Mutating a minibinder against a bacterial DUF2004 domain-containing protein

A phenylalanine projecting from a helix was the most distinctive residue of the site on this target, a bacterial DUF2004 domain-containing protein. Nearby lay strands bearing tryptophans and many acidic side chains.

Target sequence: MSKINHEFFGEIDTEKGVDEQFGEKLDDVRVLWEEEYNGIMTTLWYDSGYEFKVGVLDTFAEFLRNSENYFEKAKEALKCYLKVDDEYIVFHKEELELDISDEICEFVEQMKIEEISLWAGENLISVDFMINPEESDQILCVKFNDSLEVESVDWES

Starting 67-residue minibinder: MSADEEVEEFRERFRLALEYILDNPDNPDVLRFLFPGERPPEPTPEELLAAFVRKARRQLRRILRRQ

The two are predicted to dock like this:
Amino acid sequence: MSKINHEFFGEIDTEKGVDEQFGEKLDDVRVLWEEEYNGIMTTLWYDSGYEFKVGVLDTFAEFLRNSENYFEKAKEALKCYLKVDDEYIVFHKEELELDISDEICEFVEQMKIEEISLWAGENLISVDFMINPEESDQILCVKFNDSLEVESVDWES
Amino acid sequence: MSADEEVEEFRERFRLALEYILDNPDNPDVLRFLFPGERPPEPTPEELLAAFVRKARRQLRRILRRQ
């Protein structure tokens, strides 16, 4: 029996939750839970190539319940990343010619959180930041490990 | 084009692109498409899949929101 009852996520079935919206199923990758949490689309993913450890759900719940604190940590990581590598800013100002700030602190404060991905198995949390969701599909993704520390910032397309 | 038709075209392109990515995980064009910066990560095939699936879902939601 693969059904789990969690105090935050409710009932979860690790053998269900395929996403038919993408056409054929990805047999190994499932959406176990998805909600708009505090205005942000939040998705619990399970890649069945990994062992599912129910204890990771407590970590994900802690992240979500204390999300403002972790969002501030993510913003600090974004500032550090952009001080070293400002290509994301340059791309949006020069290639897309968007009317945006090139001052790093102001730029990061203008970024929007588009979605949160909670990866069971990998035990990783991705927070996807975008400067202008209407005009650009480019993301700065802040990734937290299972100790809730920032592990990386990656520019994803 | 209707929203249903746009969604169906997107799903077909996604299916074809996913097959290509899984068959060619070290192709530089795949890496540049998903990770455009000067210093992209060196992803495992699983990390490529995760990034591509998230990209596809964002694109689908944008299509649906505009309808």
């Amino acid at each position: 029996m693969s059904k789990i009852n969690h105090e935050f996520f409710g009932e979860i079935d690790t053998e269900k939750g395929v996403d038919e919206q993408f056409g054929e199923k990805l047999d190994d990758v499932r959406v176990l839970w998805e909600e708009e949490y505090n205005g942000i689309m939040t998705t619990l993913w399970y890649d069945s190539g990994y062992e599912f450890k129910v204890g990771v759900l407590d970590t994900f719940a802690e992240f979500l319940r204390n999300s403002e604190n972790y969002f501030e940590k993510a913003k600090e990581a974004l500032k550090c990343y952009l001080k070293v590598d400002d290509e994301y800013i340059v791309f949006h100002k020069e290639e897309l010619e968007l009317d945006i700030s090139d001052e790093i602190c102001e730029f990061v404060e203008q970024m929007k959180i588009e979605e949160i991905s909670l990866w069971a198995g990998e035990n990783l949390i991705s927070v996807d930041f975008m400067i202008n969701p209407e005009e650009s599909d480019q993301i700065l993704c802040v990734k937290f490990n299972d100790s809730l520390e920032v592990e990386s910032v990656d520019w994803e397309s | 084009m209707s929203a249903d038709e746009e969604v169906e075209e997107f799903r077909e392109r996604f299916r074809l692109a996913l097959e290509y990515i899984l068959d060619n995980p070290d192709n530089p064009d795949v890496l540049r498409f998903l990770f455009p910066g000067e210093r992209p990560p060196e992803p495992t095939p699983e990390e490529l899949l995760a990034a591509f699936v998230r990209k596809a879902r964002r694109q689908l939601r944008r299509i649906l929101r505009r309808q």

All structures and outcomes here came from computational prediction rather than measurement, and real binding may differ.

Initially, binder helices 1 and 3 met at that phenylalanine, target Phe22. Helix 3 also presented basic side chains to the acidic strands, while helix 2 and the following loop met the target's final residue, Ser157. Each variant was made from, and compared with, the best binder so far, called the reference.

1. The first variant combined p.Pro36Ile and p.Arg57Ser. The loop proline had rested against target Trp155, Glu156 and Ser157; the helix 3 arginine had formed salt bridges with target Asp19 and Glu34 and touched Phe22 and Trp45. The pair was predicted to diminish binding. No reliable pose emerged, perhaps because loop rigidity and charge pairing were lost together.

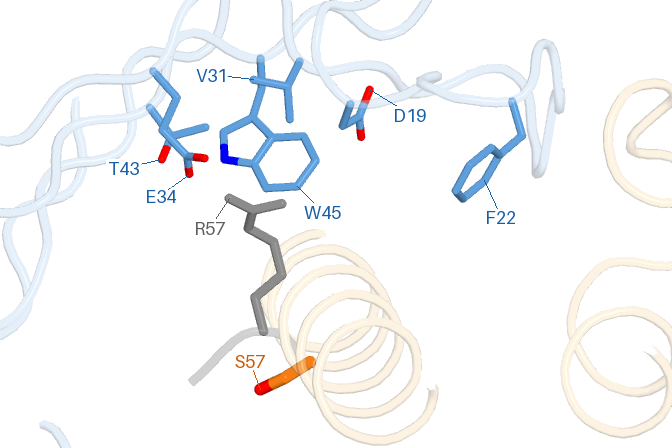
Mutation p.Arg57Ser near target Asp19, Phe22, Glu34 and Trp45, with the old side chain gray, the new orange and target residues blue. The close-ups each come from a single predicted structure, whose polar contacts are dashed; the discussion ignores those that don't recur across predictions.

2. In helix 3, p.Leu49Pro and p.Ala51His replaced residues that had grazed target Val29 and Glu156, respectively. Predicted affinity fell. The binder could not be placed with confidence; proline may have disrupted the helix, although it was not tested alone.

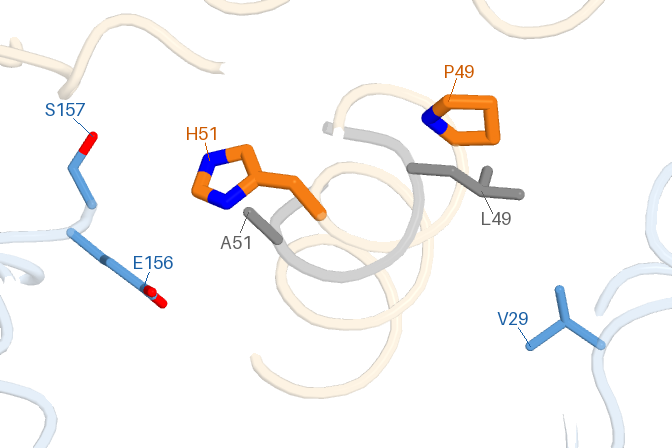
Mutations p.Ala51His and p.Leu49Pro with target Val29, Glu156 and Ser157.

3. Next came p.Arg11Tyr in helix 1 and p.Glu46Asn in helix 3. The arginine had touched target Phe22 and hydrogen-bonded to the Gln21 backbone, while the glutamate had brushed target Tyr50. This variant was predicted to boost binding greatly and became the reference. Tyr11 lay against target Phe22, and Asn46 touched target Val29 and hydrogen-bonded to Asp47. Aromatic packing, less negative charge near an acidic surface, or both could have helped.

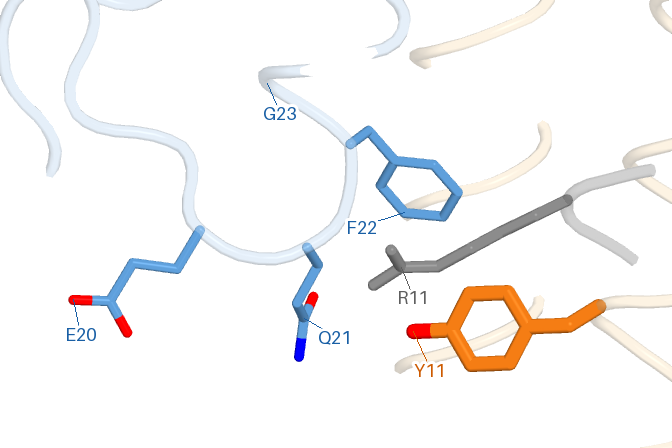
Mutation p.Arg11Tyr beside target Gln21 and Phe22.

4. Mutations p.Glu38Lys and p.Arg62Lys changed a loop glutamate close to the like-charged target Glu87 and a helix 3 arginine hydrogen-bonded to the backbone of target Glu134. Together they were predicted to be deleterious. Lys38 met target Asp85 and Glu87, and Lys62 bonded to the backbone of target Pro133. These contacts did not explain the decline.

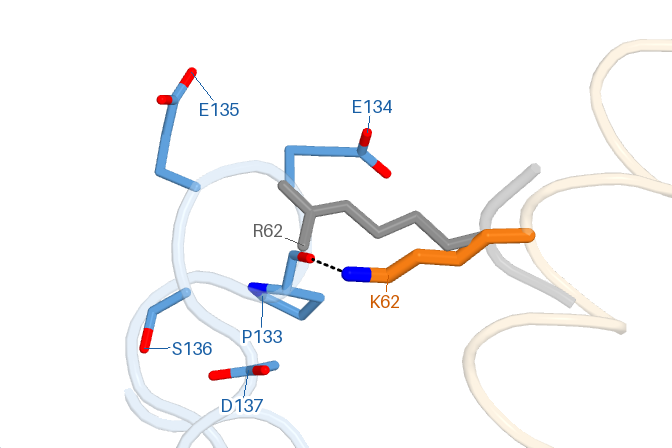
Mutation p.Arg62Lys near target Pro133 and Glu134.

5. This variant carried p.Leu18Phe, p.Phe33Leu, p.Pro36Glu and p.Arg62Ala. In that order, the old residues had contacted target Lys25, Ser157, the Trp155 to Ser157 stretch and Glu134. Predicted affinity fell sharply. There was no dependable pose to inspect, but placing a glutamate near target Glu156 was one possible cause.

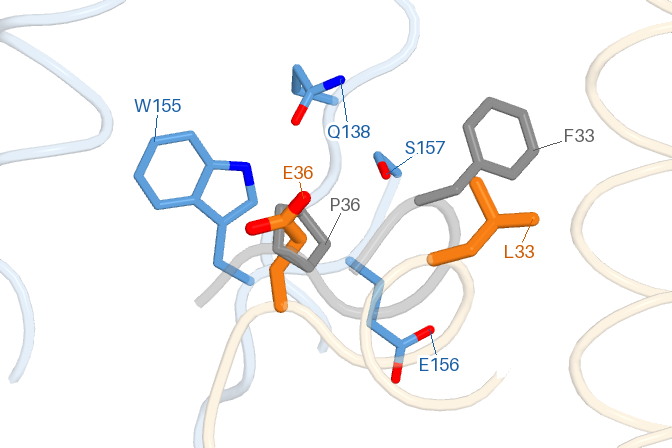
Mutations p.Pro36Glu and p.Phe33Leu with target Trp155, Glu156 and Ser157.

6. With p.Phe14Glu and p.Glu47Leu, helix 1 exchanged a ring touching target Phe22 and Lys25, and helix 3 exchanged an acid near target Glu122. The combination was predicted to be neutral and was not kept. Glu14 still touched target Phe22, Leu47 grazed target Lys143, and binder Arg15 newly engaged target Gln21 and Phe22. Those gains, or reduced repulsion, may have offset losing the ring.

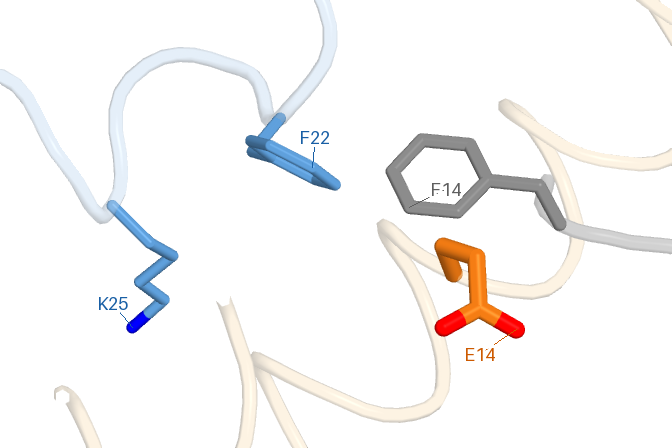
Mutation p.Phe14Glu beside target Phe22 and Lys25.

7. Mutations p.Leu34His and p.Leu60Phe altered a helix 2 leucine bonded backbone to backbone with target Ser157 and a helix 3 leucine touching target Phe22. They were predicted to diminish binding greatly. No trustworthy pose resulted; either ring might have fitted poorly where leucine had sat.

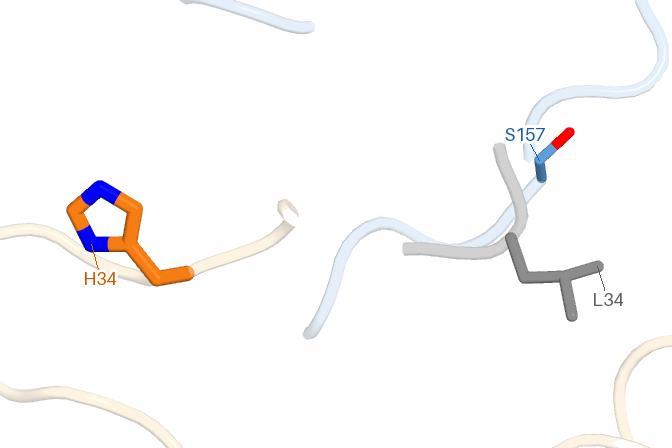
Mutation p.Leu34His near target Ser157, superimposed on the reference pose.

8. Here p.Leu34Lys accompanied p.Arg54Ser, p.Lys55Leu and p.Arg65Met. Leu34 had made the backbone bond to target Ser157. In helix 3, Arg54 had touched target Trp45 and paired with Asp128 and Glu156, Lys55 had engaged target Asp137 and Ser157, and Arg65 had skimmed target Glu114. The set was predicted to be strongly deleterious. Its placement was uncertain, plausibly because salt-bridging charges had been removed.

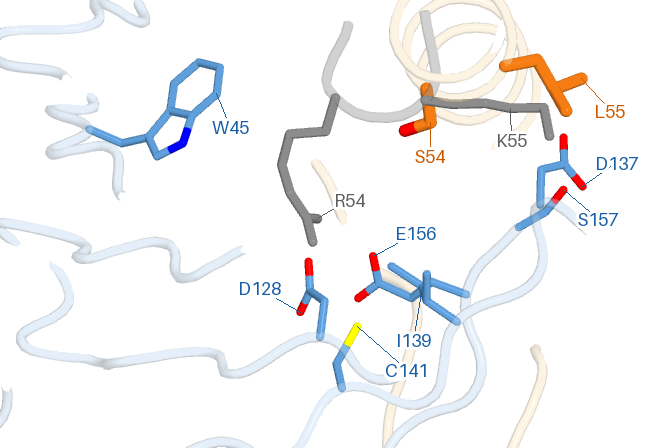
Mutations p.Arg54Ser and p.Lys55Leu, superimposed on the reference pose, with target Asp128, Asp137 and Glu156.

9. Mutation p.Glu38Lys returned, again replacing the acid beside target Glu87, now with p.Arg61Pro at an arginine paired with target Glu114 and Glu115. Predicted affinity fell steeply. Lys38 contacted target Asp85 and Glu87, whereas Pro61 made no lasting contact. Lost salt bridges and a distorted helix 3 were likely reasons, though neither mutation was isolated.

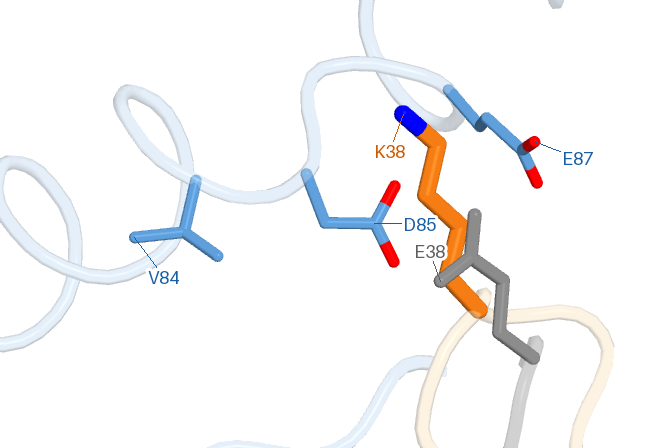
Mutation p.Glu38Lys near target Asp85 and Glu87.

10. Another variant combined p.Leu18Tyr, p.Arg54Ile, p.Arg57Lys and p.Leu64Ile. Leu18 had touched target Lys25; Arg54 had engaged target Trp45, Asp128 and Glu156; Arg57 had engaged target Asp19, Phe22 and Glu34; Leu64 had no consistent partner. A large fall in predicted affinity followed. The pose was unresolved, possibly reflecting lost charge at binder position 54 or shorter reach at 57.

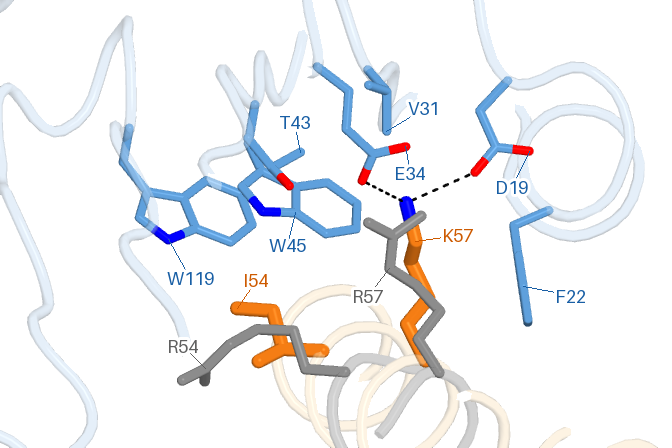
Mutations p.Arg57Lys and p.Arg54Ile with target Asp19, Glu34, Trp45 and Trp119.

11. On its own, p.Phe14Ala trimmed the ring that touched target Phe22 and Lys25 to a methyl group. It was predicted to be highly deleterious. No convincing pose remained, suggesting that alanine was too short to maintain a contact that even glutamate had kept.

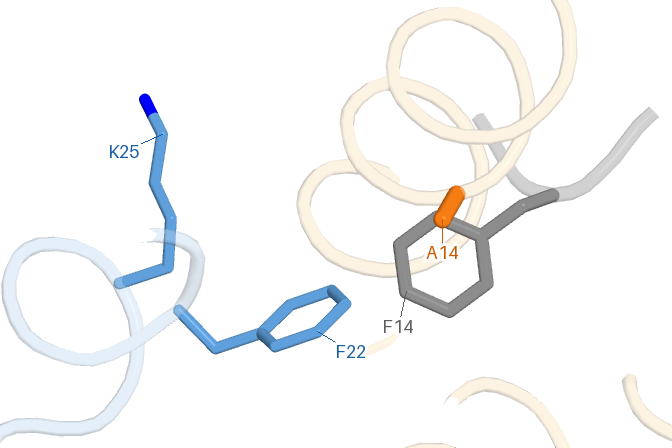
Mutation p.Phe14Ala beside target Phe22 and Lys25.

12. The same ring was replaced in p.Phe14Asn, alongside p.Gly37Met at a loop glycine that had brushed target Glu87 and Trp155. The pair was predicted to diminish binding severely. The binder again lacked a reliable placement. Asparagine may have offered too little packing surface, or the loop may have needed glycine's flexibility.

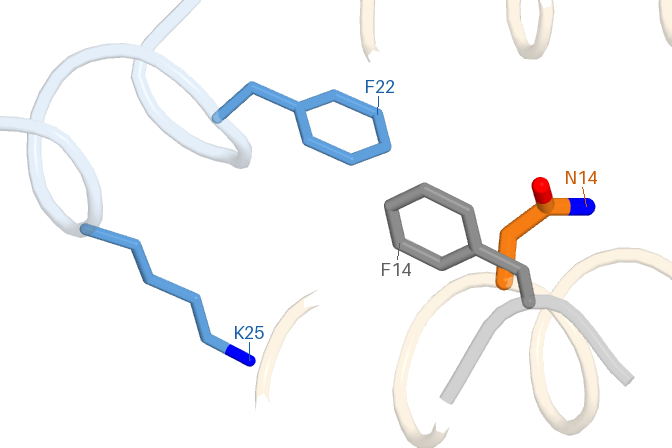
Mutation p.Phe14Asn beside target Phe22 and Lys25.

13. Mutation p.Arg54Lys changed only the arginine that touched target Trp45 and paired with Asp128 and Glu156. Predicted affinity rose, making this the reference. Lys54 kept target Trp45 and Asp128 as partners, while binder Arg58 gained a salt bridge to target Glu115 and contact with Met130. The slimmer side chain may have preserved the charge while giving its neighbour room.

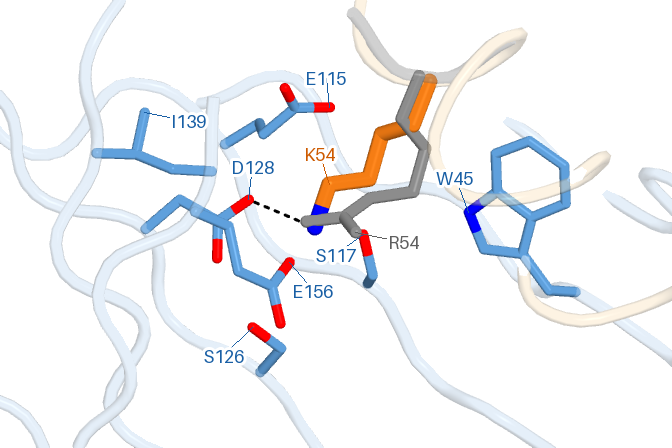
Mutation p.Arg54Lys among target Trp45, Asp128 and Glu156.

14. In p.Phe14Leu, an aliphatic side chain replaced the ring lying against target Phe22. The change was predicted to be strongly deleterious. Leu14 still reached target Phe22, but binder Phe10 and Ala56 no longer did. Hydrophobicity alone seemed insufficient; the ring's shape may have organised the surrounding packing.

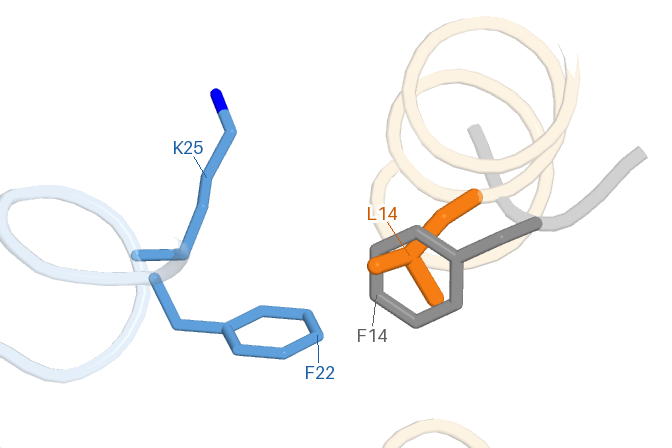
Mutation p.Phe14Leu beside target Phe22 and Lys25.

15. Mutation p.Ala50Arg lengthened a helix 3 residue that touched target Trp119. Predicted affinity was essentially unchanged, and the reference stayed. Arg50 kept that contact and added a salt bridge to target Glu122, but binder Asn46 lost target Val29 and Asp47, perhaps cancelling the gain.

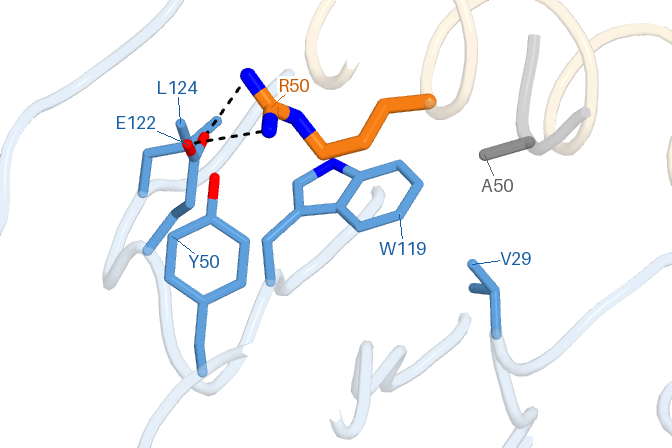
Mutation p.Ala50Arg near target Trp119 and Glu122.

16. Then p.Ala50Arg reappeared with p.Glu38Arg, p.Val53Ala and p.Arg62Glu. Ala50 had touched target Trp119, Glu38 now had no stable partner, Val53 had touched target Phe22 and Leu26, and Arg62 had engaged target Pro133 and Glu134. The combination was predicted to be beneficial and became the reference. Arg38 paired with target Asp154, Arg50 paired with target Glu122 while lying along Trp119 and Leu124, Ala53 met target Trp45, and Glu62 had no persistent contact. Better charge matching may have helped, but since p.Ala50Arg alone had been neutral, the gain apparently needed at least one companion mutation.

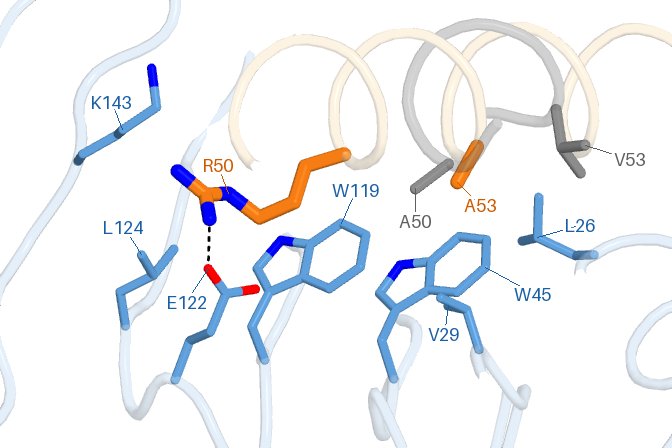
Mutations p.Ala50Arg and p.Val53Ala with target Trp45, Trp119, Glu122 and Leu124.

17. Mutation p.Phe35Val shortened a loop residue that rested against target Asp154 and Glu156. It was predicted to diminish binding. Val35 only skimmed target Trp155 and Glu156, and binder Arg38 lost its salt bridge to target Asp154, suggesting that the ring had helped position the loop.

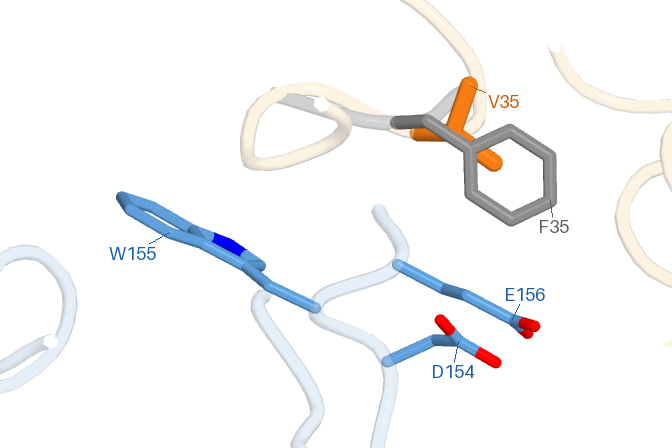
Mutation p.Phe35Val near target Asp154, Trp155 and Glu156.

Variant 16 was the best overall, with a confidently modelled interface and predicted binding far better than the start. It carried p.Arg11Tyr, p.Glu38Arg, p.Glu46Asn, p.Ala50Arg, p.Val53Ala, p.Arg54Lys and p.Arg62Glu.

Final sequence: MSADEEVEEFYERFRLALEYILDNPDNPDVLRFLFPGRRPPEPTPNELLRAFAKKARRQLREILRRQ

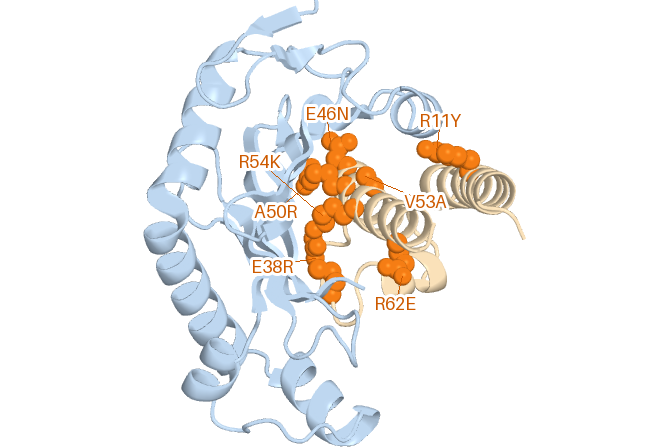
The final complex, with the target pale blue, the binder pale orange and side chains differing from the start as orange spheres.

Around target Phe22, the predictions favored aromatic side chains at binder positions 11 and 14. The evidence was firmest for Phe14, although glutamate was tolerated there alongside p.Glu47Leu; Tyr11 was introduced only together with Asn46. At the target's C-terminus, they favored backbone hydrogen bonds from binder residues 33 and 34, followed by Phe35 and Pro36.

Across the acidic surface, they favored well-placed positive charges: binder Lys54 facing target Asp128, Arg57 facing target Asp19 and Glu34, and Arg58 and Arg61 facing target Glu115. Binder Arg38, Arg50 and the small Ala53 were favored as part of a combination. The predictions argued against alanine or leucine at binder position 14 and valine at 35 and, less directly, against removing the charges at 54, 57 or 61 or putting proline into helix 3.